Fitting an antibody to ribosomal protein bL21

How can one binder suit a surface that is both oily and charged? This site on the large ribosomal subunit protein bL21 from Planctomycetota mixes hydrophobic side chains, which favor burial, with acidic and polar groups that need water or hydrogen-bonding partners.

The target sequence is: MYAIVRLGNHQFRAEKGETFAVDSLPNTKPGGTLEVTDVLFTANGADVKVGTPTVKGAKVVLEIIRDQKGKKVRFTKFDRTDNYRRKLGHRQTQTLVRVKDIVV

The starting antibody Fv is: VH: EVQLQQPGPVLVKPGASVRMSCKASGYTFTDHPMNWVKQSHGKSLEWIGIISPKMSMAKYNQKFKGKATLTVDTSSSTAYMELNSLTSEDSAVYYCTRDDKPDENDLFGEYWGQGTSVTVSS VL: DVVLTQTPLSLPVNIGDQASISCKSTKSLLYDDGNNYLDWYLQKPGQSPQLLIYLGSNRASGVPDRFSGSGSGTDFTLKISRVEAEDLGVYYCFQSGDDFTFGSGTKLEIK

Predicted structure:
């Protein structure tokens, strides 16, 4: 069984056990769950459901594995002003997840 | 200026569902997660869940899993919450509140809607 | 789950009094980044909650300097140096370190 979900600007084929990275939400912990309801398509053998635009009642449950950092912004010269240091401290954060369940 | 518009009071029957909106303006909707909060009469506030409009991805308080469903419509900058199988215990004021960007000071709720009062009566 | 216990539950005051509200957490809210994930909200009658203090001690935009937050770890205090009529309502502490939970509330009311 698999689903096609929309996450941001991308479509993704979700199948139980597959892992991928998503943008972090506040206060996420390993073992917690996230739910995606933007499900465009599900297939369970010959049983196919096509969304209009989404498959009503369908969701994909993701298990949180760990937080991880995205790319760090780098500078060849470091300015020591407090405001400049605040800008340098920003990093895009991501959360590694695994497809736990697909509910139709 | 940042505004979160919520509909006025609703009266619903037990066993029904209700879907309420939170229309955002004055900022880039996809940059900020949206929290939902319940306040029963004479009681404290309870966090229901948070949704990322960018990813259409939600985290729920365990108490509200199966009860609440959070969705967004980015074309109208609107967050939605649906409550199903309503009972008298679901009678409350429901607020939306904007979370901060991931790269800012992690403010839970600087901006709040005015709340939607839901009354479940037989 | 983190439980926030506020004392007192009701705080009668006269206008111009100093007020002090306590919030105790069952778990430390001081995290590895050096921040205390404890906020204070005021809910005036018939209004939505309004953020006063974030990360233990920082005043939110537009909040008068008569409001101050202090404490660290498990013990936090909100102080109002001179209560005004517009300060009346219910005060809630809130933690964002381990899920999201609110305190039980402290009603600030005229004596």
């Amino acid at each position: 069984m698999y689903a096609i979900v929309r996450l941001g600007n991308h479509q993704f084929r979700a199948e139980k056990g597959e892992t991928f990275a998503v943008d972090s939400l506040p206060n996420t912990k390993p073992g917690g769950t996230l739910e995606v309801t933007d499900v465009l398509f599900t297939a369970n053998g010959a049983d196919v459901k096509v969304g209009t635009p989404t498959v009503k009642g369908a969701k994909v449950v993701l298990e949180i594995i760990r937080d991880q950092k995205g790319k760090k912004v780098r500078f060849t010269k470091f300015d020591r002003t407090d405001n400049y240091r605040r800008k340098l401290g920003h990093r895009q954060t991501q959360t590694l997840v695994r497809v736990k369940d697909i509910v139709v | 200026e940042v505004q979160l518009q919520q509909p006025g009071p609703v009266l619903v029957k037990p066993g029904a569902s209700v879907r309420m909106s939170c229309k955002a303006s004055g900022y880039t909707f996809t940059d900020h997660p949206m929290n939902w909060v319940k306040q029963s009469h004479g009681k404290s506030l309870e966090w229901i869940g948070i949704i990322s409009p960018k990813m259409s991805m939600a985290k729920y308080n365990q108490k509200f899993k199966g009860k609440a469903t959070l969705t967004v419509d980015t074309s109208s900058s609107t967050a939605y919450m649906e409550l199903n199988s309503l009972t008298s215990e679901d009678s409350a004021v429901y607020y939306c509140t904007r979370d901060d960007k991931p790269d800012e000071n992690d403010l839970f709720g600087e901006y709040w809607g005015q709340g939607t009062s839901v009354t479940v009566s037989s | 789950d983190v439980v926030l216990t506020q004392t007192p539950l009701s705080l009668p005051v006269n206008i111009g009094d100093q007020a002090s509200i306590s919030c105790k957490s069952t778990k430390s809210l001081l995290y590895d980044d050096g921040n205390n994930y404890l906020d204070w909200y005021l809910q005036k009658p018939g209004q939505s909650p309004q953020l006063l203090i974030y990360l233990g001690s920082n005043r939110a935009s537009g909040v008068p300097d008569r409001f101050s937050g202090s404490g660290s770890g498990t013990d936090f205090t909100l102080k109002i140096s001179r209560v005004e009529a517009e300060d009346l309502g219910v005060y809630y502490c809130f933690q964002s370190g381990d899920d999201f939970t609110f305190g039980s509330g402290t009603k600030l009311e005229i004596k």

Residues are numbered sequentially along each chain, without an antibody numbering scheme. All structures and outcomes here are computed predictions, untested by experiment. The starting design is the current lead until a variant improves on it.

How does heavy-chain K54R, in CDR-H2, bind compared with the current lead?

Result: About equally, the prediction says, so the lead stands. Arginine keeps lysine's positive charge, its salt bridge to target D23 and its backbone hydrogen bond to target G8.

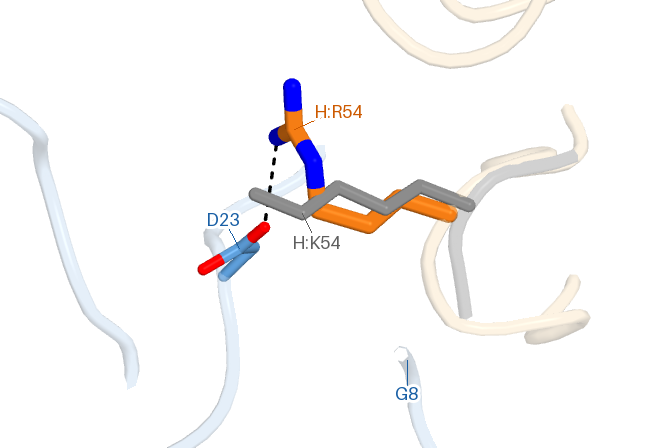
Heavy-chain K54R with target G8 and D23, showing the old side chain in gray, the new in orange and target residues in blue. Here and below, any dashes link polar atoms that lie close in one sampled model; some don't hold up in repeat predictions, and the text doesn't count them.

What happens to binding with heavy-chain M57L and K59Y, both in CDR-H2?

Result: It is predicted to weaken, and both are dropped. Leucine keeps methionine's contacts with target V22, L34 and V36 but trades L25 for L7. Tyrosine lies against target T28 and L34, losing lysine's hydrogen bond to the N27 backbone. Either loss could be responsible.

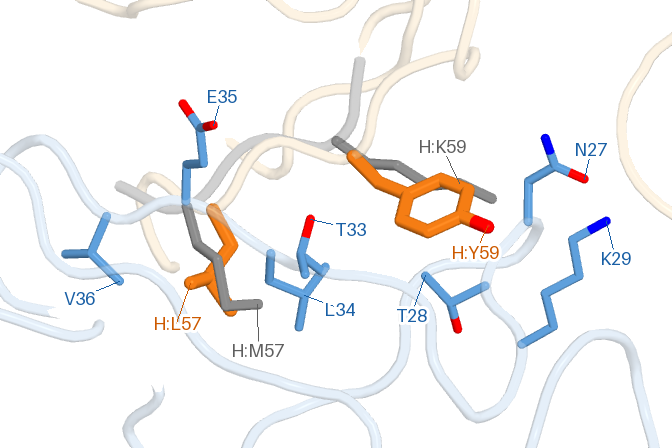
Heavy-chain M57L and K59Y with target N27, T28, K29 and T33 through V36.

Does binding drop with heavy-chain S56G in CDR-H2 and P102F in CDR-H3?

Result: Yes, predicted binding drops sharply, with no reliable placement on the target. S56 only grazes target E35 through D38, and P102 has no steady contact. Glycine may loosen its loop or phenylalanine may crowd its own; neither is kept.

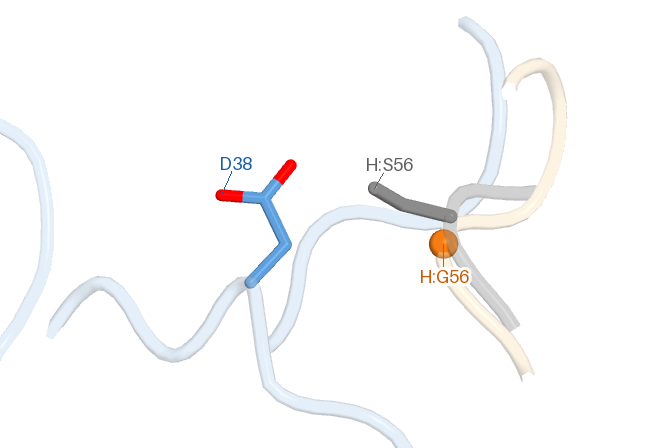
Heavy-chain S56G with target D38.

What is the net effect of heavy-chain I51F and S52A in CDR-H2?

Result: A large predicted loss, so the lead stands. In the lead, I51 brushes target L25 and S52 rests against it; the variant's position is uncertain. Added bulk or a missing hydroxyl might disturb the loop.

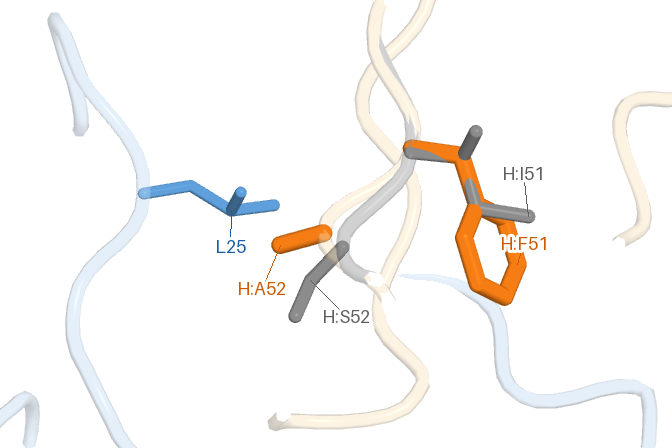
Heavy-chain S52A and I51F, laid onto the earlier design's pose, with target L25.

Heavy-chain K54M and A58T, in CDR-H2: keep or toss?

Result: Toss; predicted binding is far worse, with no dependable pose. Methionine cannot form the salt bridge to target D23, while branched threonine might strain the backbone hydrogen bond between A58 and target E35. Their effects cannot be separated.

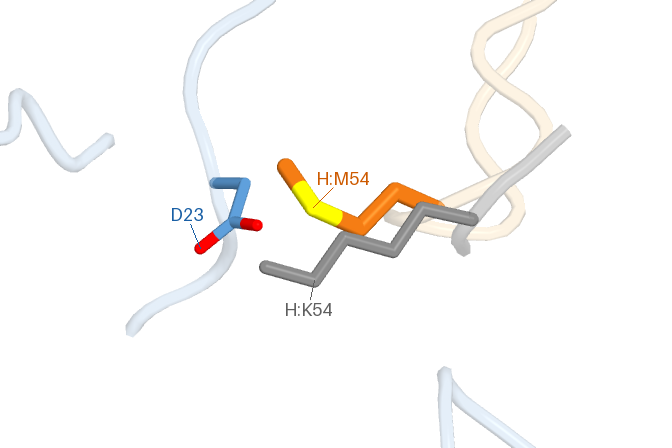
Heavy-chain K54M, laid onto the earlier design's pose, with target D23.

Is heavy-chain S56Q, in CDR-H2, worth pursuing?

Result: No, it is expected to bind worse, and its placement is uncertain. Serine's light contact with target E35 through D38 explains little. Since the glycine-bearing variant also suffers, serine may support the loop's shape.

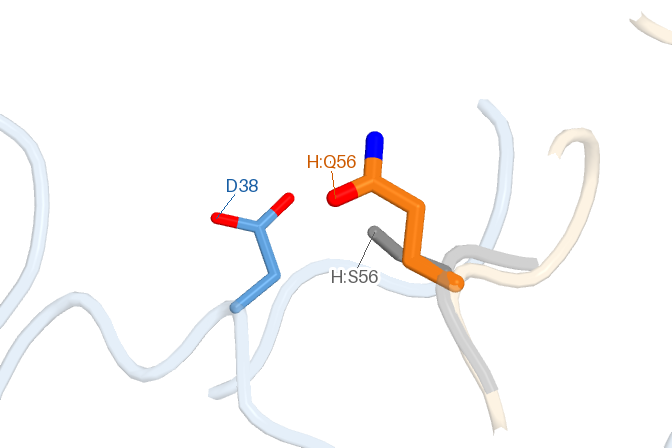
Heavy-chain S56Q with target D38.

How does heavy-chain S52K in CDR-H2, with light-chain F100W in CDR-L3, compare with the current lead?

Result: It binds far more weakly in the model, finds no clear pose and is discarded. Both side chains grow at existing contacts, S52 against target L25 and F100 against target N27, so either might fit poorly in these surroundings.

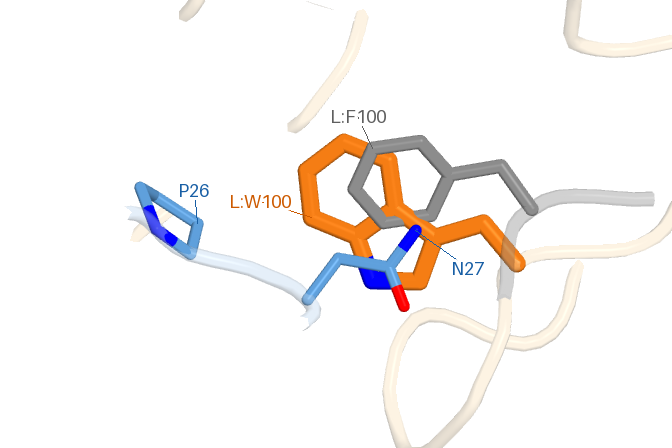
Light-chain F100W with target P26 and N27.

What happens with heavy-chain I50V in CDR-H2 and P102T in CDR-H3?

Result: Predicted binding hardly moves, and the lead stands. The smaller valine still covers target L25 and P26, while threonine, like proline, makes no steady contact. Heavy-chain P33 and W47 pick up target P26 and N27, respectively, without evident benefit.

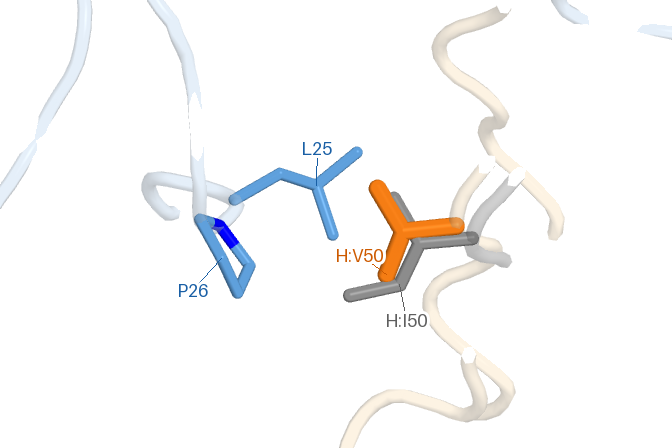
Heavy-chain I50V with target L25 and P26.

Does binding drop with heavy-chain A58W in CDR-H2?

Result: Yes, steeply in the prediction, leaving no trustworthy pose, so alanine stays. Its backbone hydrogen-bonds to that of target E35. With the threonine-bearing variant also faring badly, this close approach seems to favor a small side chain.

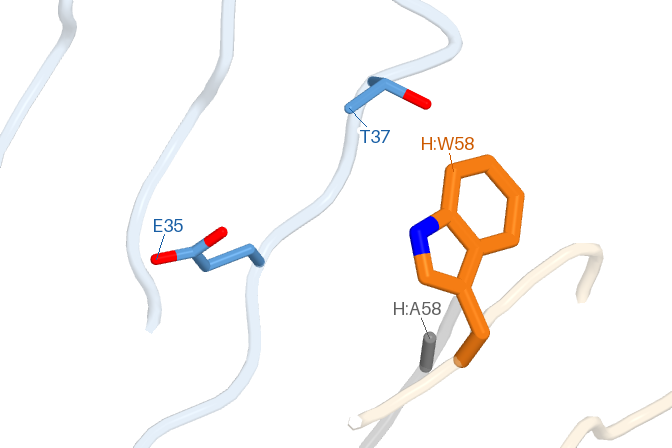
Heavy-chain A58W with target E35 and T37.

What is the net effect of heavy-chain D99N in CDR-H3?

Result: A predicted gain, making this the current lead. Both residues only skim target P26, so contacts do not explain it. Removing a negative charge near the interface may help.

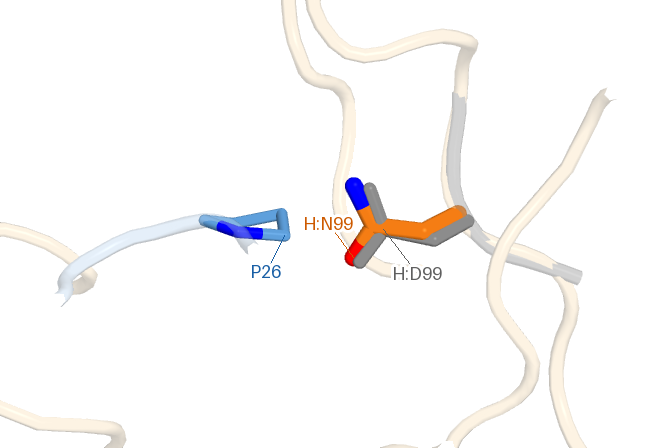
Heavy-chain D99N with target P26.

Heavy-chain S52K alone, in CDR-H2: keep or toss?

Result: Toss; computed binding is far worse and the pose is unreliable. Serine fits against target L25. A long, charged lysine may be hard to accommodate there with heavy-chain K54 close by.

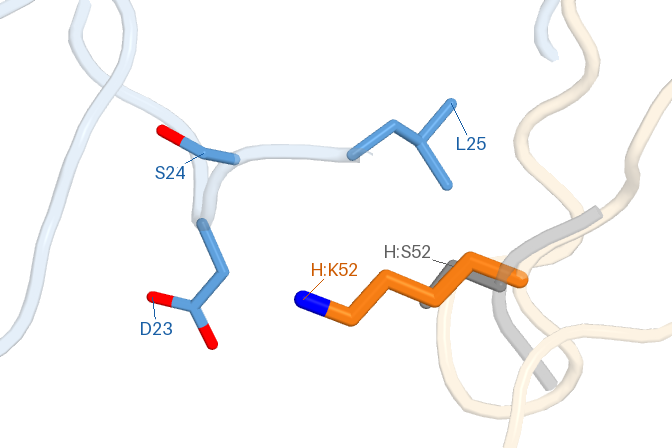
Heavy-chain S52K with target D23, S24 and L25.

Are light-chain G97P and D98E, in CDR-L3, worth pursuing?

Result: Not for binding, which is predicted to stay about level, so the lead stands. Proline grazes target N27 as glycine does. Glutamate loses aspartate's packing and salt bridge with target K29, suggesting that this charge pair is dispensable.

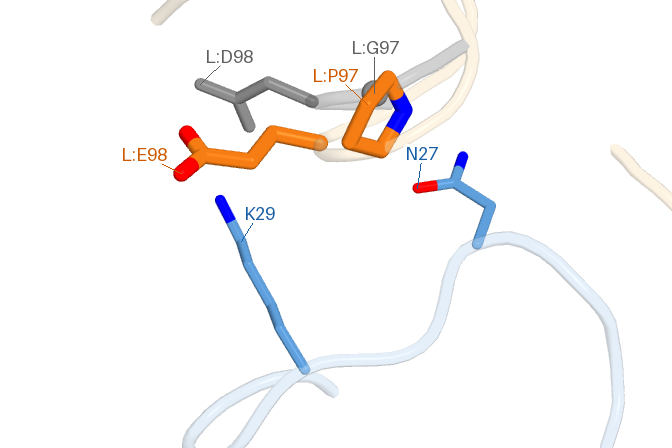
Light-chain D98E and G97P with target N27 and K29.

How does the combination of heavy-chain S52K and K54S in CDR-H2 with light-chain Y37K in CDR-L1 bind?

Result: More tightly, by prediction, and it becomes the current lead. K52 lies against target D23 as well as L25. S54 gives up the D23 salt bridge but keeps the backbone bond to target G8, and heavy-chain S56 gains a backbone bond to target T37. Light-chain position 37 has no steady contact before or after.

S52K alone is damaging, so context matters. Shrinking position 54 plausibly relieves crowding or charge repulsion, although a contribution from Y37K cannot be excluded.

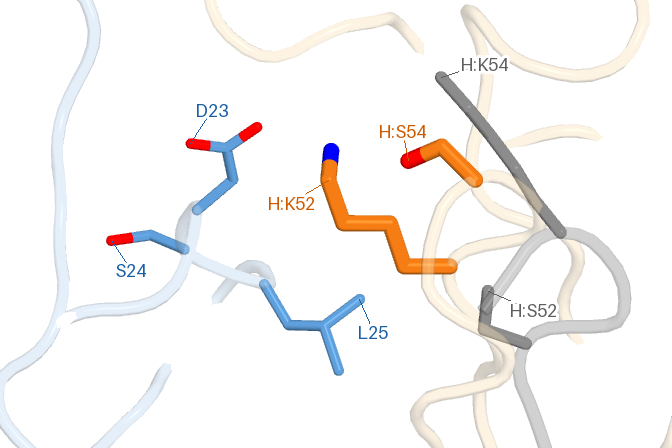
Heavy-chain S52K and K54S with target D23, S24 and L25.

What happens with heavy-chain N105K in CDR-H3?

Result: Little, according to the model, and the lead stands. Neither residue holds a steady target contact, so the added charge apparently finds no partner. Heavy-chain P33 gains contact with target P26.

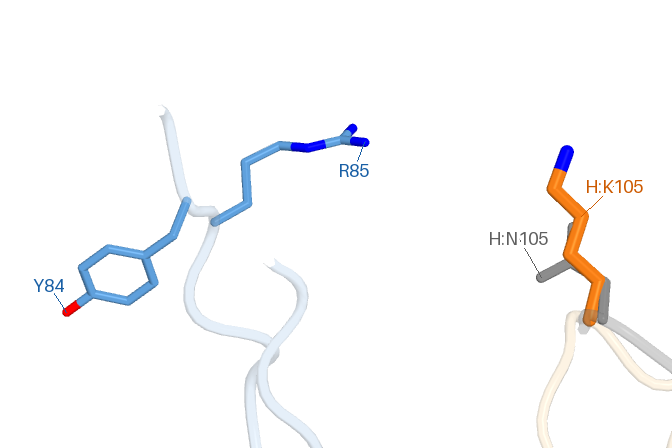
Heavy-chain N105K with target Y84 and R85.

Does binding drop with light-chain F100I in CDR-L3?

Result: No, predicted binding climbs, giving a new lead. Isoleucine gives up the ring's contact with target N27. Light-chain D98 also stops packing against target K29, and light-chain D99 loses its backbone bond to N27. Meanwhile, heavy-chain K52 gains a hydrogen bond to the target S24 backbone, and heavy-chain D103 gains one to target H90. A smaller side chain may let the heavy chain settle better.

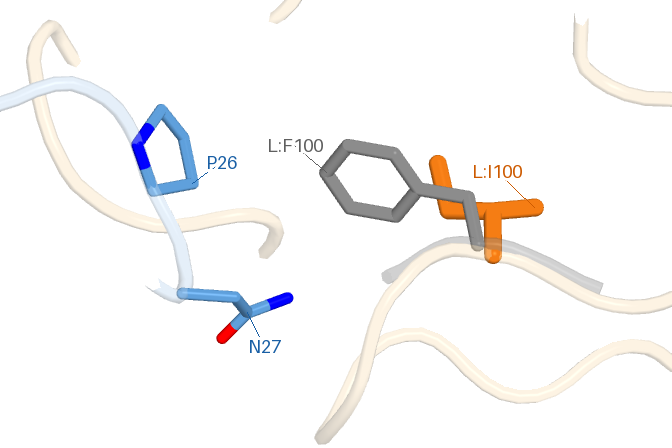
Light-chain F100I with target P26 and N27.

What is the net effect of heavy-chain P33N in CDR-H1 and L107Q in CDR-H3?

Result: A predicted gain, and both carry forward. Proline rests on target L25, whereas asparagine only brushes L25 and P26. Position 107 makes no steady contact either way, and heavy-chain D103 loses its bond to target H90. These contacts do not account for the gain, and neither change can take sole credit.

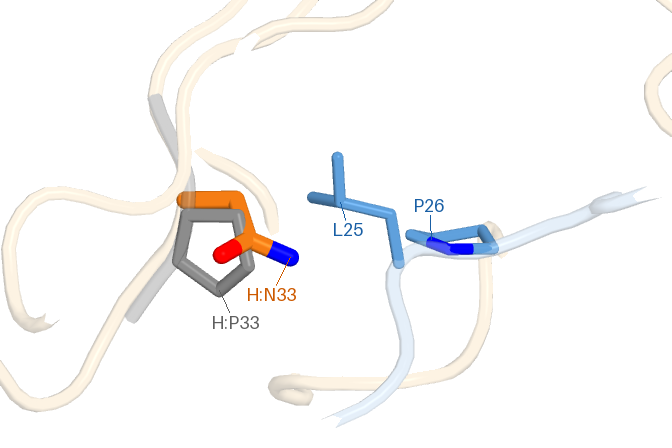
Heavy-chain P33N with target L25 and P26.

Light-chain L55F, in CDR-L2: keep or toss?

Result: Either, since modelled binding is about the same; the lead stands. Neither side chain steadily touches the target. Heavy-chain D103 loses its hydrogen bond and packing with target T93, at no apparent cost.

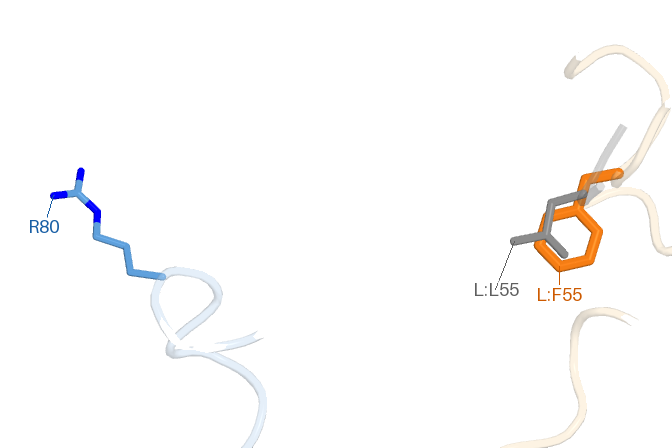
Light-chain L55F with target R80.

The best design overall carries heavy-chain P33N, S52K, K54S, D99N and L107Q, plus light-chain Y37K and F100I. It is predicted to bind far better than the start, with a confidently modelled interface.

Its sequence is: VH: EVQLQQPGPVLVKPGASVRMSCKASGYTFTDHNMNWVKQSHGKSLEWIGIIKPSMSMAKYNQKFKGKATLTVDTSSSTAYMELNSLTSEDSAVYYCTRNDKPDENDQFGEYWGQGTSVTVSS VL: DVVLTQTPLSLPVNIGDQASISCKSTKSLLYDDGNNKLDWYLQKPGQSPQLLIYLGSNRASGVPDRFSGSGSGTDFTLKISRVEAEDLGVYYCFQSGDDITFGSGTKLEIK

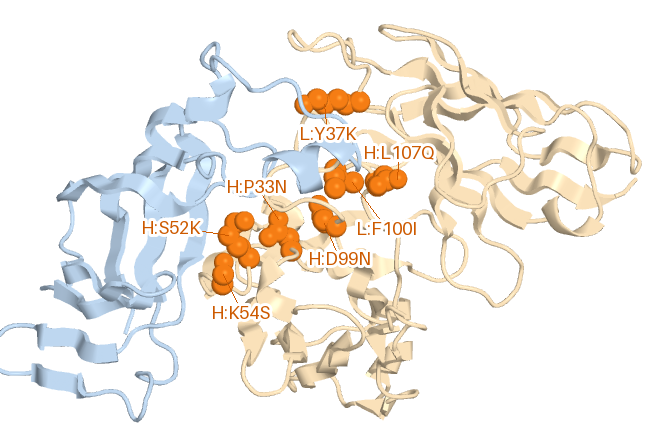
The whole final complex, with the target pale blue, the binder pale orange and side chains that differ from the start as orange spheres.

What, then, does this target want? The predictions favor an interface carried by heavy-chain CDR-H2. Hydrophobic side chains cover the oily patch: isoleucine or valine at 50 on target L25 and P26, M55 on L7, and M57 on V22, L25, L34 and V36. Small residues, S54, S56 and A58, bond backbone to backbone with target G8, T37 and E35.

The favored lysines reach target backbone: heavy-chain K52 to S24, and K59 to P26 and N27. In the heavy-chain framework, Y60 rests on target E35 and K65 hydrogen-bonds to T33. Nearby, the predictions prefer neutral asparagine at heavy-chain 99 and isoleucine over an aromatic ring at light-chain 100, while the CDR-L3 backbone holds target N27.

They discourage enlarging heavy-chain 56 or 58, replacing M57 and K59 together, and placing lysine at 52 while 54 is still lysine. The salt bridges to target D23 and K29 appear negotiable; a good fit of CDR-H2 against the target's backbone and hydrophobic patch seems to matter more.